# Side-chain replacements in a minibinder against a Marinomonas reductase

The target is CDP-6-deoxy-L-threo-D-glycero-4-hexulose-3-dehydrase reductase from Marinomonas, or possibly one domain of it.

Target sequence: MNMNNKRISLQQGTSEKHFPATEESILEVLIAHSVPIKHACQNGTCGICLTPLITGEIDYGSRQPRGLSDKEQAAGYFLPCIAKCKTDIRIGPPKVKVHR

Starting binder sequence: NSYYYYLRRFRRALRRTRRLVRRYHSEEARRLYRWMLMIREDGYSLRDMRIAIRRYYYVLRELQ

Predicted complex (target, then binder):
């Protein structure tokens, strides 16, 4: 059941794909739509899922993004595995590539 | 006892990852090392130790 009306826009070069946000993490939404995204811990500590947040706001709730360095945060990255949308968001491709 | 088996393996992987960080300029090795230090700080969760050990072998293969 989707109780969220926010939208996730994934920018891929000159095109975008759009996904409805849900009560699940942004990582889970991306996986459910077959977006390649490398991940491991899914608890915010390893940092492997880091992804650019181009516009909009996310919410970690009670979780802490311990795997996101201050430098990465300042550069506009976030951790989808523990994040949910506060607003509509636009994101770039995940930093750690899965396949060629 | 499976917990102590993985704890011993994790501690070994942690030491070896530190050496990989010193030897190579690898963002993946550095990220893994920082994560392993967090797992230690958080009290050696079996779930996270097992995942980190698998990640160690992946990173090792990528560097060799």
């Amino acid at each position: 059941m989707n109780m969220n009306n926010k939208r996730i826009s994934l920018q891929q070069g000159t095109s975008e794909k759009h996904f409805p946000a849900t009560e699940e993490s942004i990582l889970e939404v991306l996986i459910a739509h077959s977006v390649p995204i490398k991940h491991a811990c899914q608890n915010g500590t390893c940092g492997i899922c880091l992804t650019p947040l181009i516009t909009g706001e996310i919410d970690y709730g009670s979780r802490q993004p311990r795997g996101l360095s201050d430098k990465e945060q300042a550069a506009g990255y976030f951790l989808p595995c523990i994040a949910k949308c506060k607003t509509d968001i636009r994101i770039g491709p995940p930093k750690v590539k899965v396949h060629r | 006892n499976s917990y102590y088996y993985y704890l011993r393996r994790f501690r070994r992987a942690l030491r070896r990852t530190r050496r990989l960080v010193r030897r190579y300029h690898s963002e993946e090795a550095r990220r893994l090392y920082r994560w392993m230090l967090m797992i230690r700080e958080d009290g050696y969760s079996l779930r996270d130790m097992r995942i980190a050990i698998r990640r160690y072998y992946y990173v090792l293969r990528e560097l060799q």

All structures and outcomes here are computed predictions, and no binding has been measured.

## 1. R55→M

R55→M is a predicted loss for binding. Binder R55, on helix 3, packs against target I48 but lies near the like-charged target K38. Methionine removes that repulsion and keeps the packing, yet the binder's E41 salt bridge to target R66 and its D48 hydrogen bond to target N43 disappear. Removing the charge is apparently not enough.

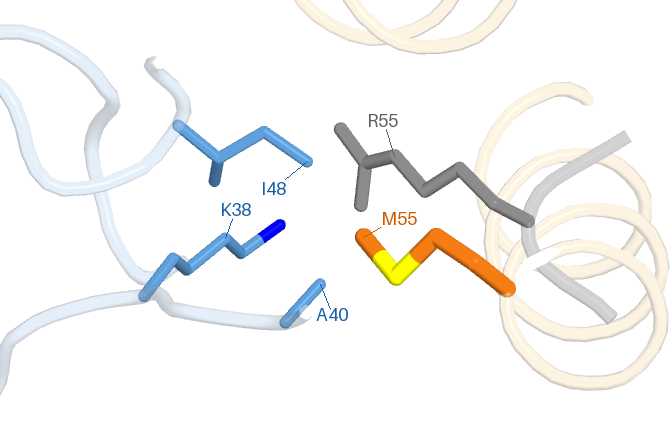
R55→M beside target K38, A40 and I48, with the old side chain gray, the new one orange and target residues blue. Only one of the repeated predictions is pictured each time, with dashes for its possible hydrogen bonds; the discussion ignores those that don't recur across predictions.

## 2. R55→Y

The model gives improved binding for R55→Y. Tyrosine packs against both target I48 and K38, plausibly because a neutral ring can rest on the lysine's hydrocarbon stem without repelling it. The gain comes despite the loss of binder E41's salt bridge, and this becomes the best design so far.

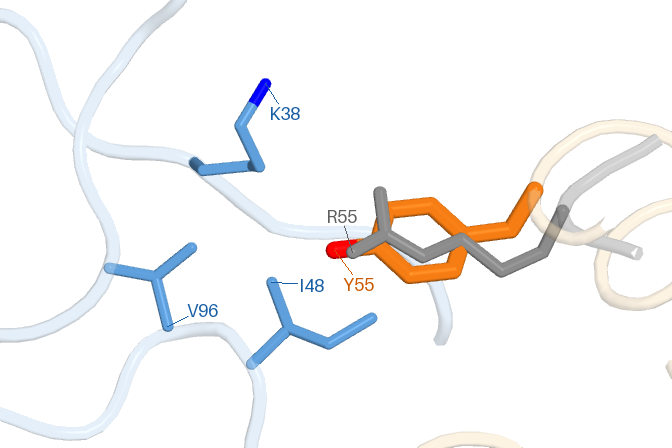
R55→Y with target K38, I48 and V96.

## 3. R47→L

When R47→L is applied, binding is expected to weaken sharply. Binder R47, on helix 3, hydrogen-bonds to the backbone of target C41. Leucine has no side-chain donor and finds no lasting contact, which suggests that this polar link is an important anchor.

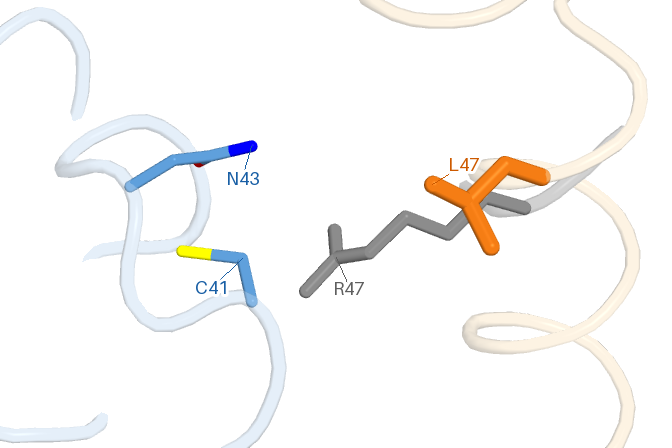
R47→L with target C41 and N43.

## 4. M38→R

For M38→R, the predicted effect on binding is unfavorable. Binder M38, on helix 2, packs against target T45 and R66. Arginine keeps the R66 contact and trades the T45 packing for a backbone hydrogen bond, while binder E41 regains its salt bridge. Placing a positive charge against target R66 may outweigh these additions.

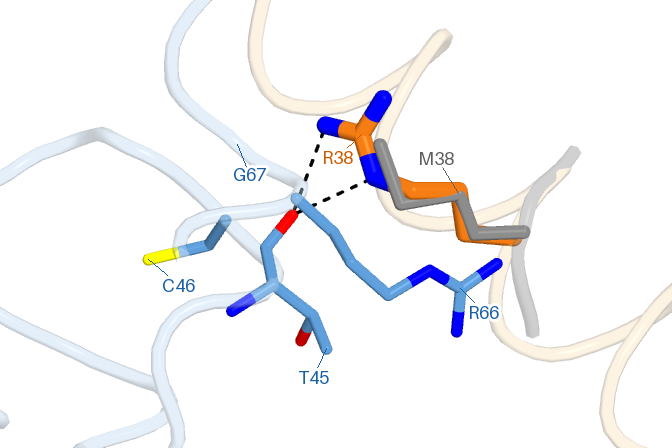
M38→R with target T45, C46, R66 and G67.

## 5. Y55→F

Y55→F is a computed loss for binding. Phenylalanine keeps target I48 but packs against A40 in place of K38. The tyrosine hydroxyl may help position the ring beside the lysine, although no hydrogen bond from it is seen.

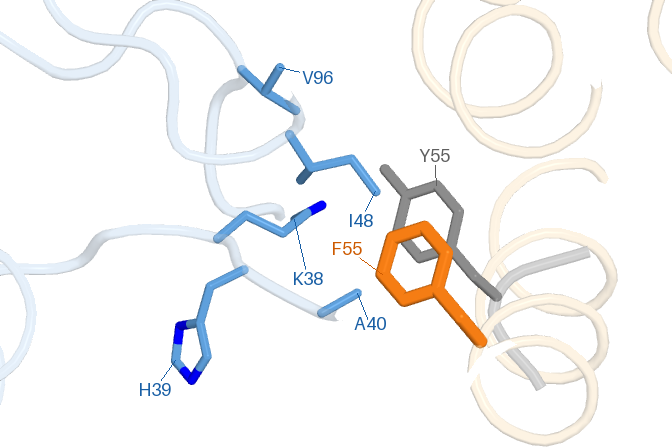
Y55→F with target K38, A40 and I48.

## 6. E27→V + R34→I + D42→E + Y55→E

The model gives severely impaired binding for E27→V + R34→I + D42→E + Y55→E, and cannot place the variant reliably. Binder E27 and R34 lie near target E72, D42 pairs with target R66, and Y55 covers target K38 and I48. Glutamate seems a poor substitute for that ring, but the four effects cannot be separated.

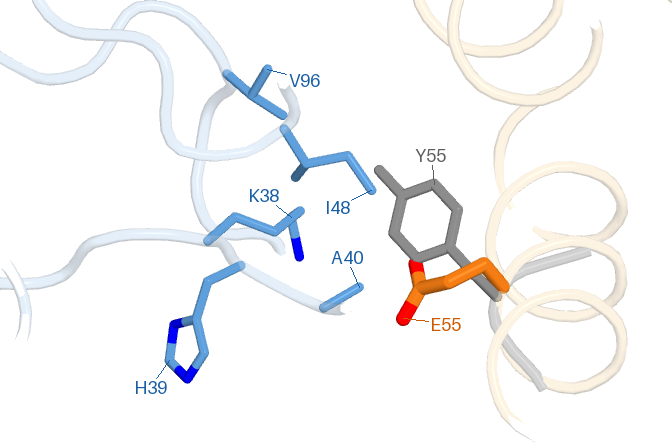
Y55→E, overlaid on the earlier design's pose, with target K38, A40 and I48.

## 7. M38→L + D42→N + Y58→E + V59→I

With M38→L + D42→N + Y58→E + V59→I, binding is expected to weaken greatly. Binder L38 only grazes target T45 and R66, and neutral N42 cannot keep the salt bridge to R66. Binder E58 loses the tyrosine's hydrogen bond and packing with target K38, while position 59 stays out of contact. Any of the lost interactions could contribute.

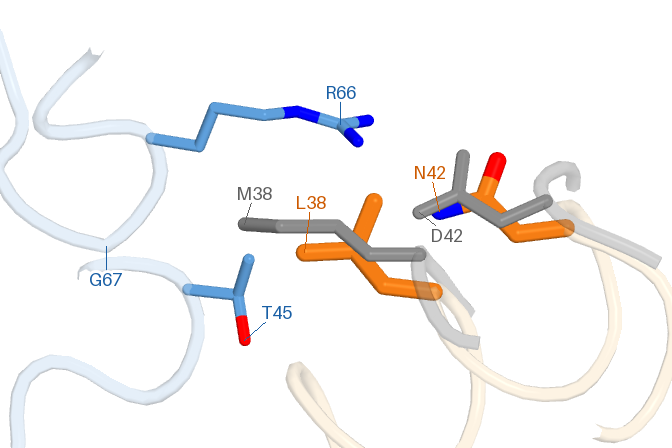
M38→L and D42→N with target T45, R66 and G67.

## 8. D42→E

The prediction for D42→E is strongly unfavorable. Both acids form a salt bridge from helix 2 to target R66, so the contacts do not explain the drop. The extra methylene may spoil the spacing of the pair.

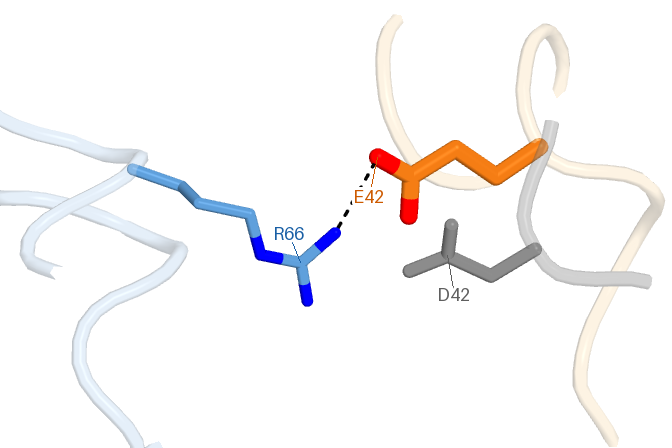
D42→E with target R66.

## 9. M38→I

M38→I is a predicted gain for binding. Isoleucine packs against target T45 and R66 just as methionine does, so the contacts offer no clear reason. A stiffer, β-branched side chain may fit there with less loss of freedom. The variant, carrying Y55 and I38, becomes the best design so far.

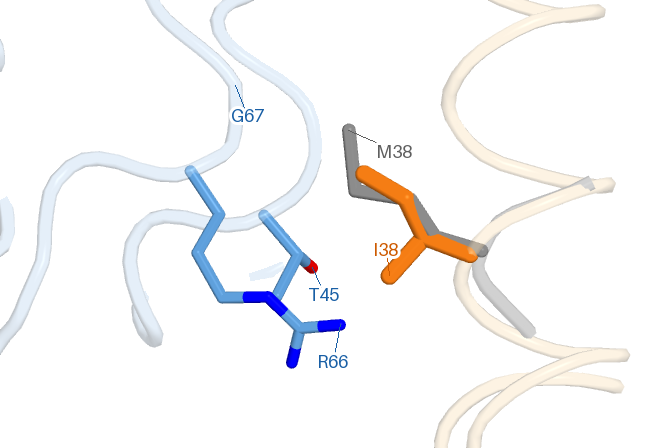
M38→I with target T45, R66 and G67.

## 10. I51→F

Modelled binding is greatly impaired by I51→F. Binder I51, on helix 3, packs against target A40, which phenylalanine scarcely reaches despite being larger. The site probably has room only for a compact side chain.

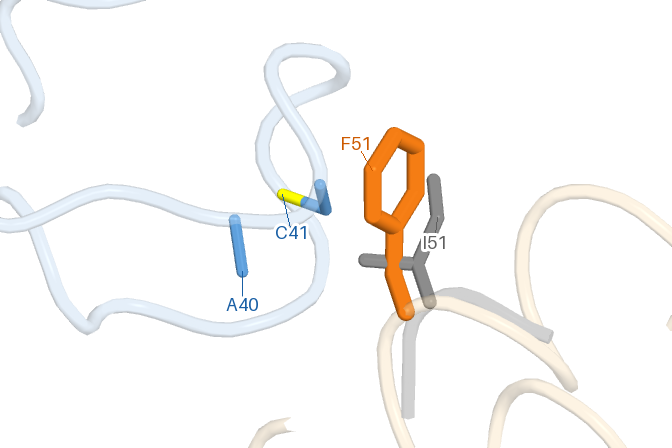
I51→F with target A40 and C41.

## 11. Y55→F

When Y55→F is applied with binder I38 in place, binding is expected to weaken. The ring again loses target K38 and now packs only against I48. The agreement with round 5 suggests that the hydroxyl matters in both backgrounds.

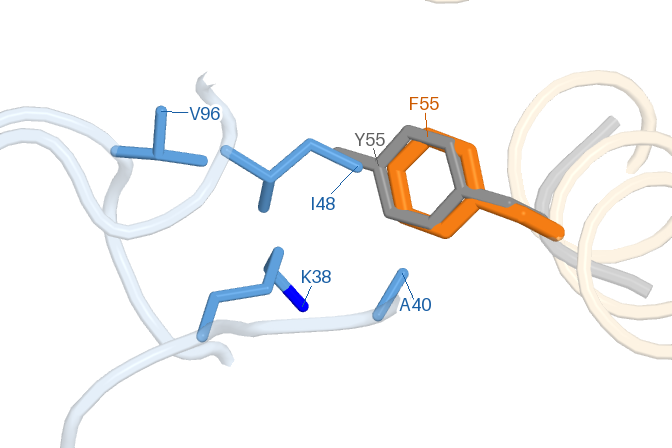
Y55→F with target K38, A40, I48 and V96.

## 12. R31→P + R34→F + I38→V + E41→M

For R31→P + R34→F + I38→V + E41→M, the computed verdict is strongly unfavorable, with no dependable binding arrangement. Binder R31 normally hydrogen-bonds to the backbone of target G47 and G67, packs against G47, I48 and L50, and pairs with E72. Proline cannot reproduce this network and tends to break helices, making it a likely but unproven cause. Binder I38 also supplies packing, whereas R34 and E41 are marginal.

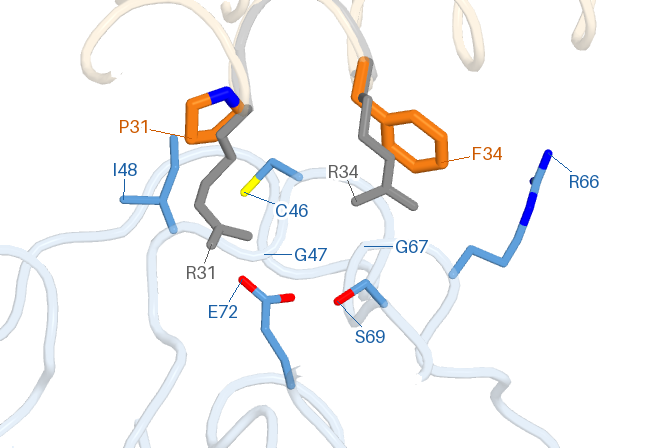
R31→P and R34→F, overlaid on the earlier design's pose, with target G47, I48, G67, S69 and E72.

## 13. E28→K + R34→I + E41→Q + R47→L

E28→K + R34→I + E41→Q + R47→L is a large predicted loss for binding, and the variant's placement is uncertain. Binder E28, R34 and E41 only brush the target beforehand, while R47 bonds to the backbone of target C41. R47→L is damaging alone in round 3 and may be enough here, though the other replacements could add to it.

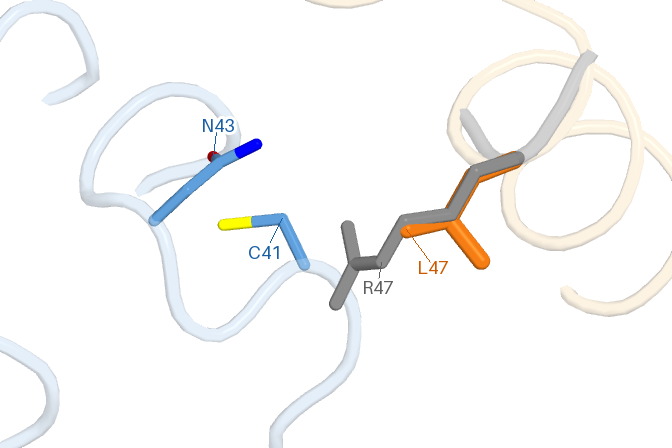
R47→L, overlaid on the earlier design's pose, with target C41 and N43.

## 14. L60→K

The model gives essentially unaltered binding for L60→K. Neither side chain at this helix 3 position makes sustained contact with the target, which probably explains why a charge is tolerated. The best design so far retains L60.

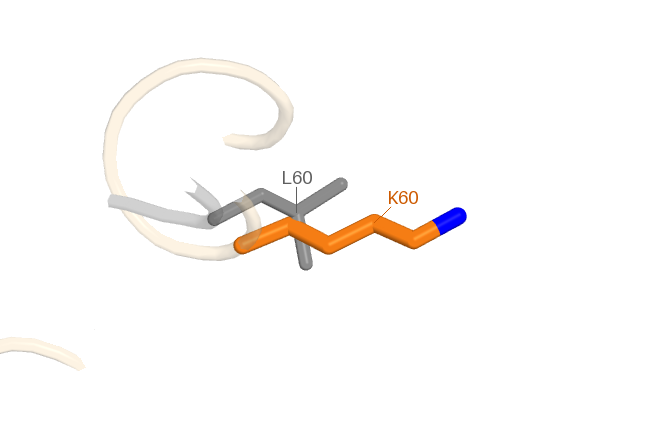
L60→K, with no target residue near enough to draw.

## 15. R31→Q

When R31→Q is applied, binding is predicted to weaken sharply. Glutamine keeps the backbone hydrogen bond to target G47 and the packing on I48. It loses the G67 hydrogen bond, the G47 and L50 packing, and the E72 salt bridge. Arginine's length, charge and multiple donors appear necessary to engage all these partners at once.

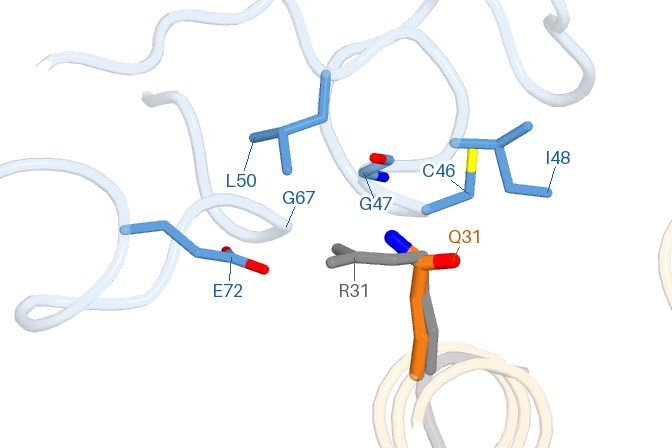
R31→Q with target G47, I48, L50, G67 and E72.

## 16. E27→D + R31→H + Y55→M + E62→M

The prediction for E27→D + R31→H + Y55→M + E62→M is strongly unfavorable, and no reliable complex emerges. Binder E27 and E62 are peripheral, but R31 and Y55 both bear on target I48. Histidine is shorter than arginine and mostly neutral, and methionine does not pack on target K38 in round 1. Either could contribute, though neither is isolated here.

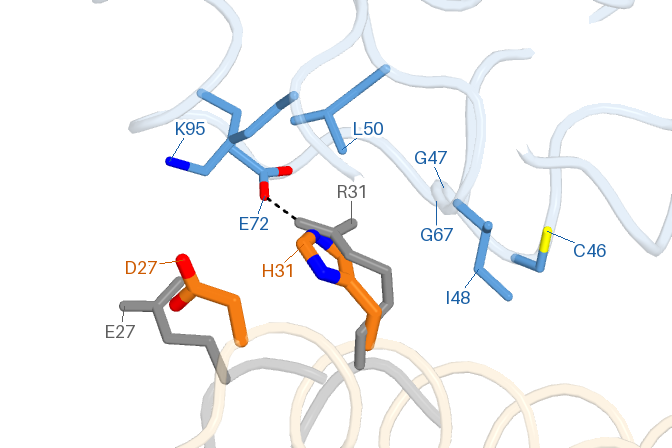
R31→H and E27→D with target G47, I48, G67, E72 and K95.

## 17. W35→N + D42→S + I51→V + Y55→W

W35→N + D42→S + I51→V + Y55→W is a large computed loss for binding, leaving the binder's position unresolved. Binder W35, on helix 2, covers target A40, C41, T45 and C46 and hydrogen-bonds to T45. Asparagine is too small to supply that surface, and serine cannot form a salt bridge with target R66. The packing residues at binder 51 and 55 change too, so no single cause can be assigned.

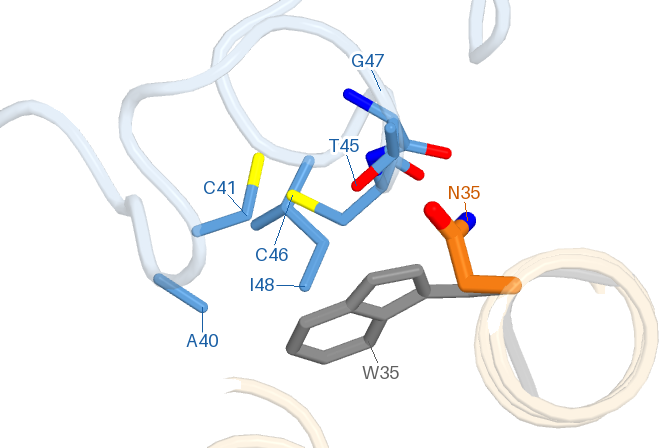
W35→N, overlaid on the earlier design's pose, with target A40, C41, T45 and C46.

## 18. S2→N + S26→D + I51→V + R54→N

The model gives improved binding for S2→N + S26→D + I51→V + R54→N. Binder V51 keeps the packing on target A40, while loop positions 2 and 26 and helix position 54 remain out of contact. Elsewhere, binder E28 gains a salt bridge to target K38, and binder Y58 shifts its packing from target K38 to K97. This rearrangement may explain the gain, but no one replacement can be credited. All four carry forward into the best design so far.

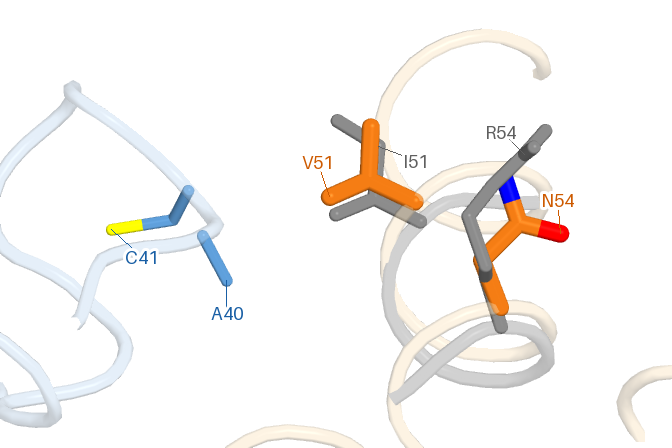
I51→V and R54→N with target A40 and C41.

## 19. E41→D + R47→N + Y55→N + E62→Y

With E41→D + R47→N + Y55→N + E62→Y, binding is expected to weaken greatly. Binder N47 loses the hydrogen bond to target C41, N55 loses target K38 and only skims I48, and D41 makes no lasting contact. Binder Y62 gains a backbone hydrogen bond with target R100, and Y58 packs on target K38 again. These additions probably cannot offset the losses at positions 47 and 55, both sensitive in earlier rounds.

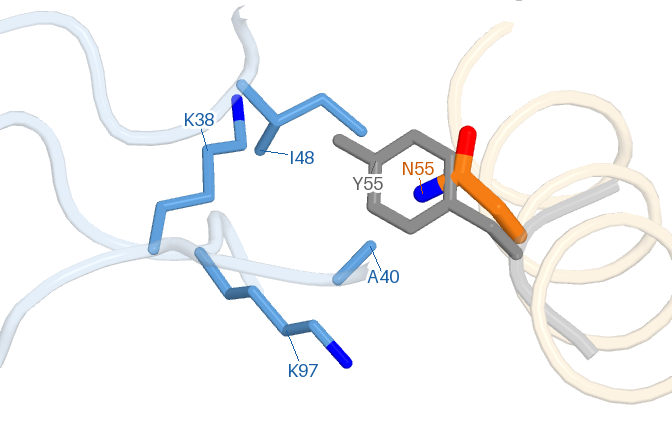
Y55→N with target K38, A40, I48 and K97.

## Final design and target preferences

The best design overall comes from round 18 and carries S2→N + S26→D + M38→I + I51→V + R54→N + R55→Y. Its predicted binding is far better than that of the starting design, and its interface is modelled with confidence.

Final binder sequence: NNYYYYLRRFRRALRRTRRLVRRYHDEEARRLYRWMLIIREDGYSLRDMRVAINYYYYVLRELQ

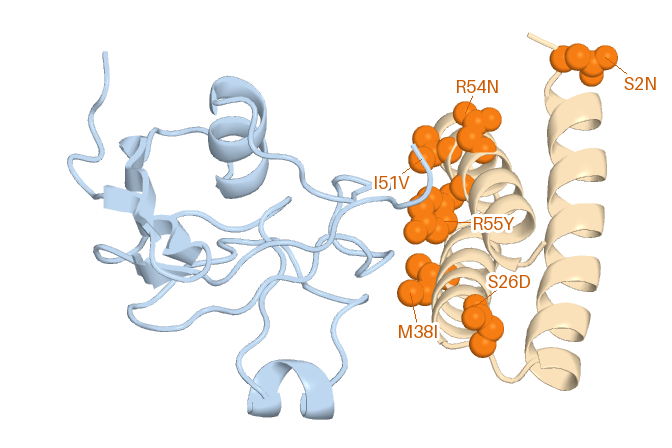
The final complex, with the target pale blue, the binder pale orange and side chains that differ from the start as orange spheres.

The predictions favor a binder that meets the target's loops from two helices. On helix 2, they favor arginine at 31, reaching the backbone of target G47 and G67 and the charge of E72. Isoleucine is preferred at 38 against target T45 and R66, and the short acid aspartate at 42 opposite R66. Binder W35 provides broad packing over target A40, C41, T45, C46 and I48, and binder E28 pairs with target K38, though neither is tested alone.

On helix 3, the predictions favor arginine at 47 for the target C41 backbone, compact valine or isoleucine at 51 against target A40, and tyrosine at 55 across target K38 and I48. Binder D48 and Y58 add contacts with target N43 and K97, respectively.

The predictions disfavor shorter, uncharged side chains at binder positions 31 and 47, a positive charge at 38, a longer acid at 42, a bulky ring at 51, and removal of the hydroxyl at 55.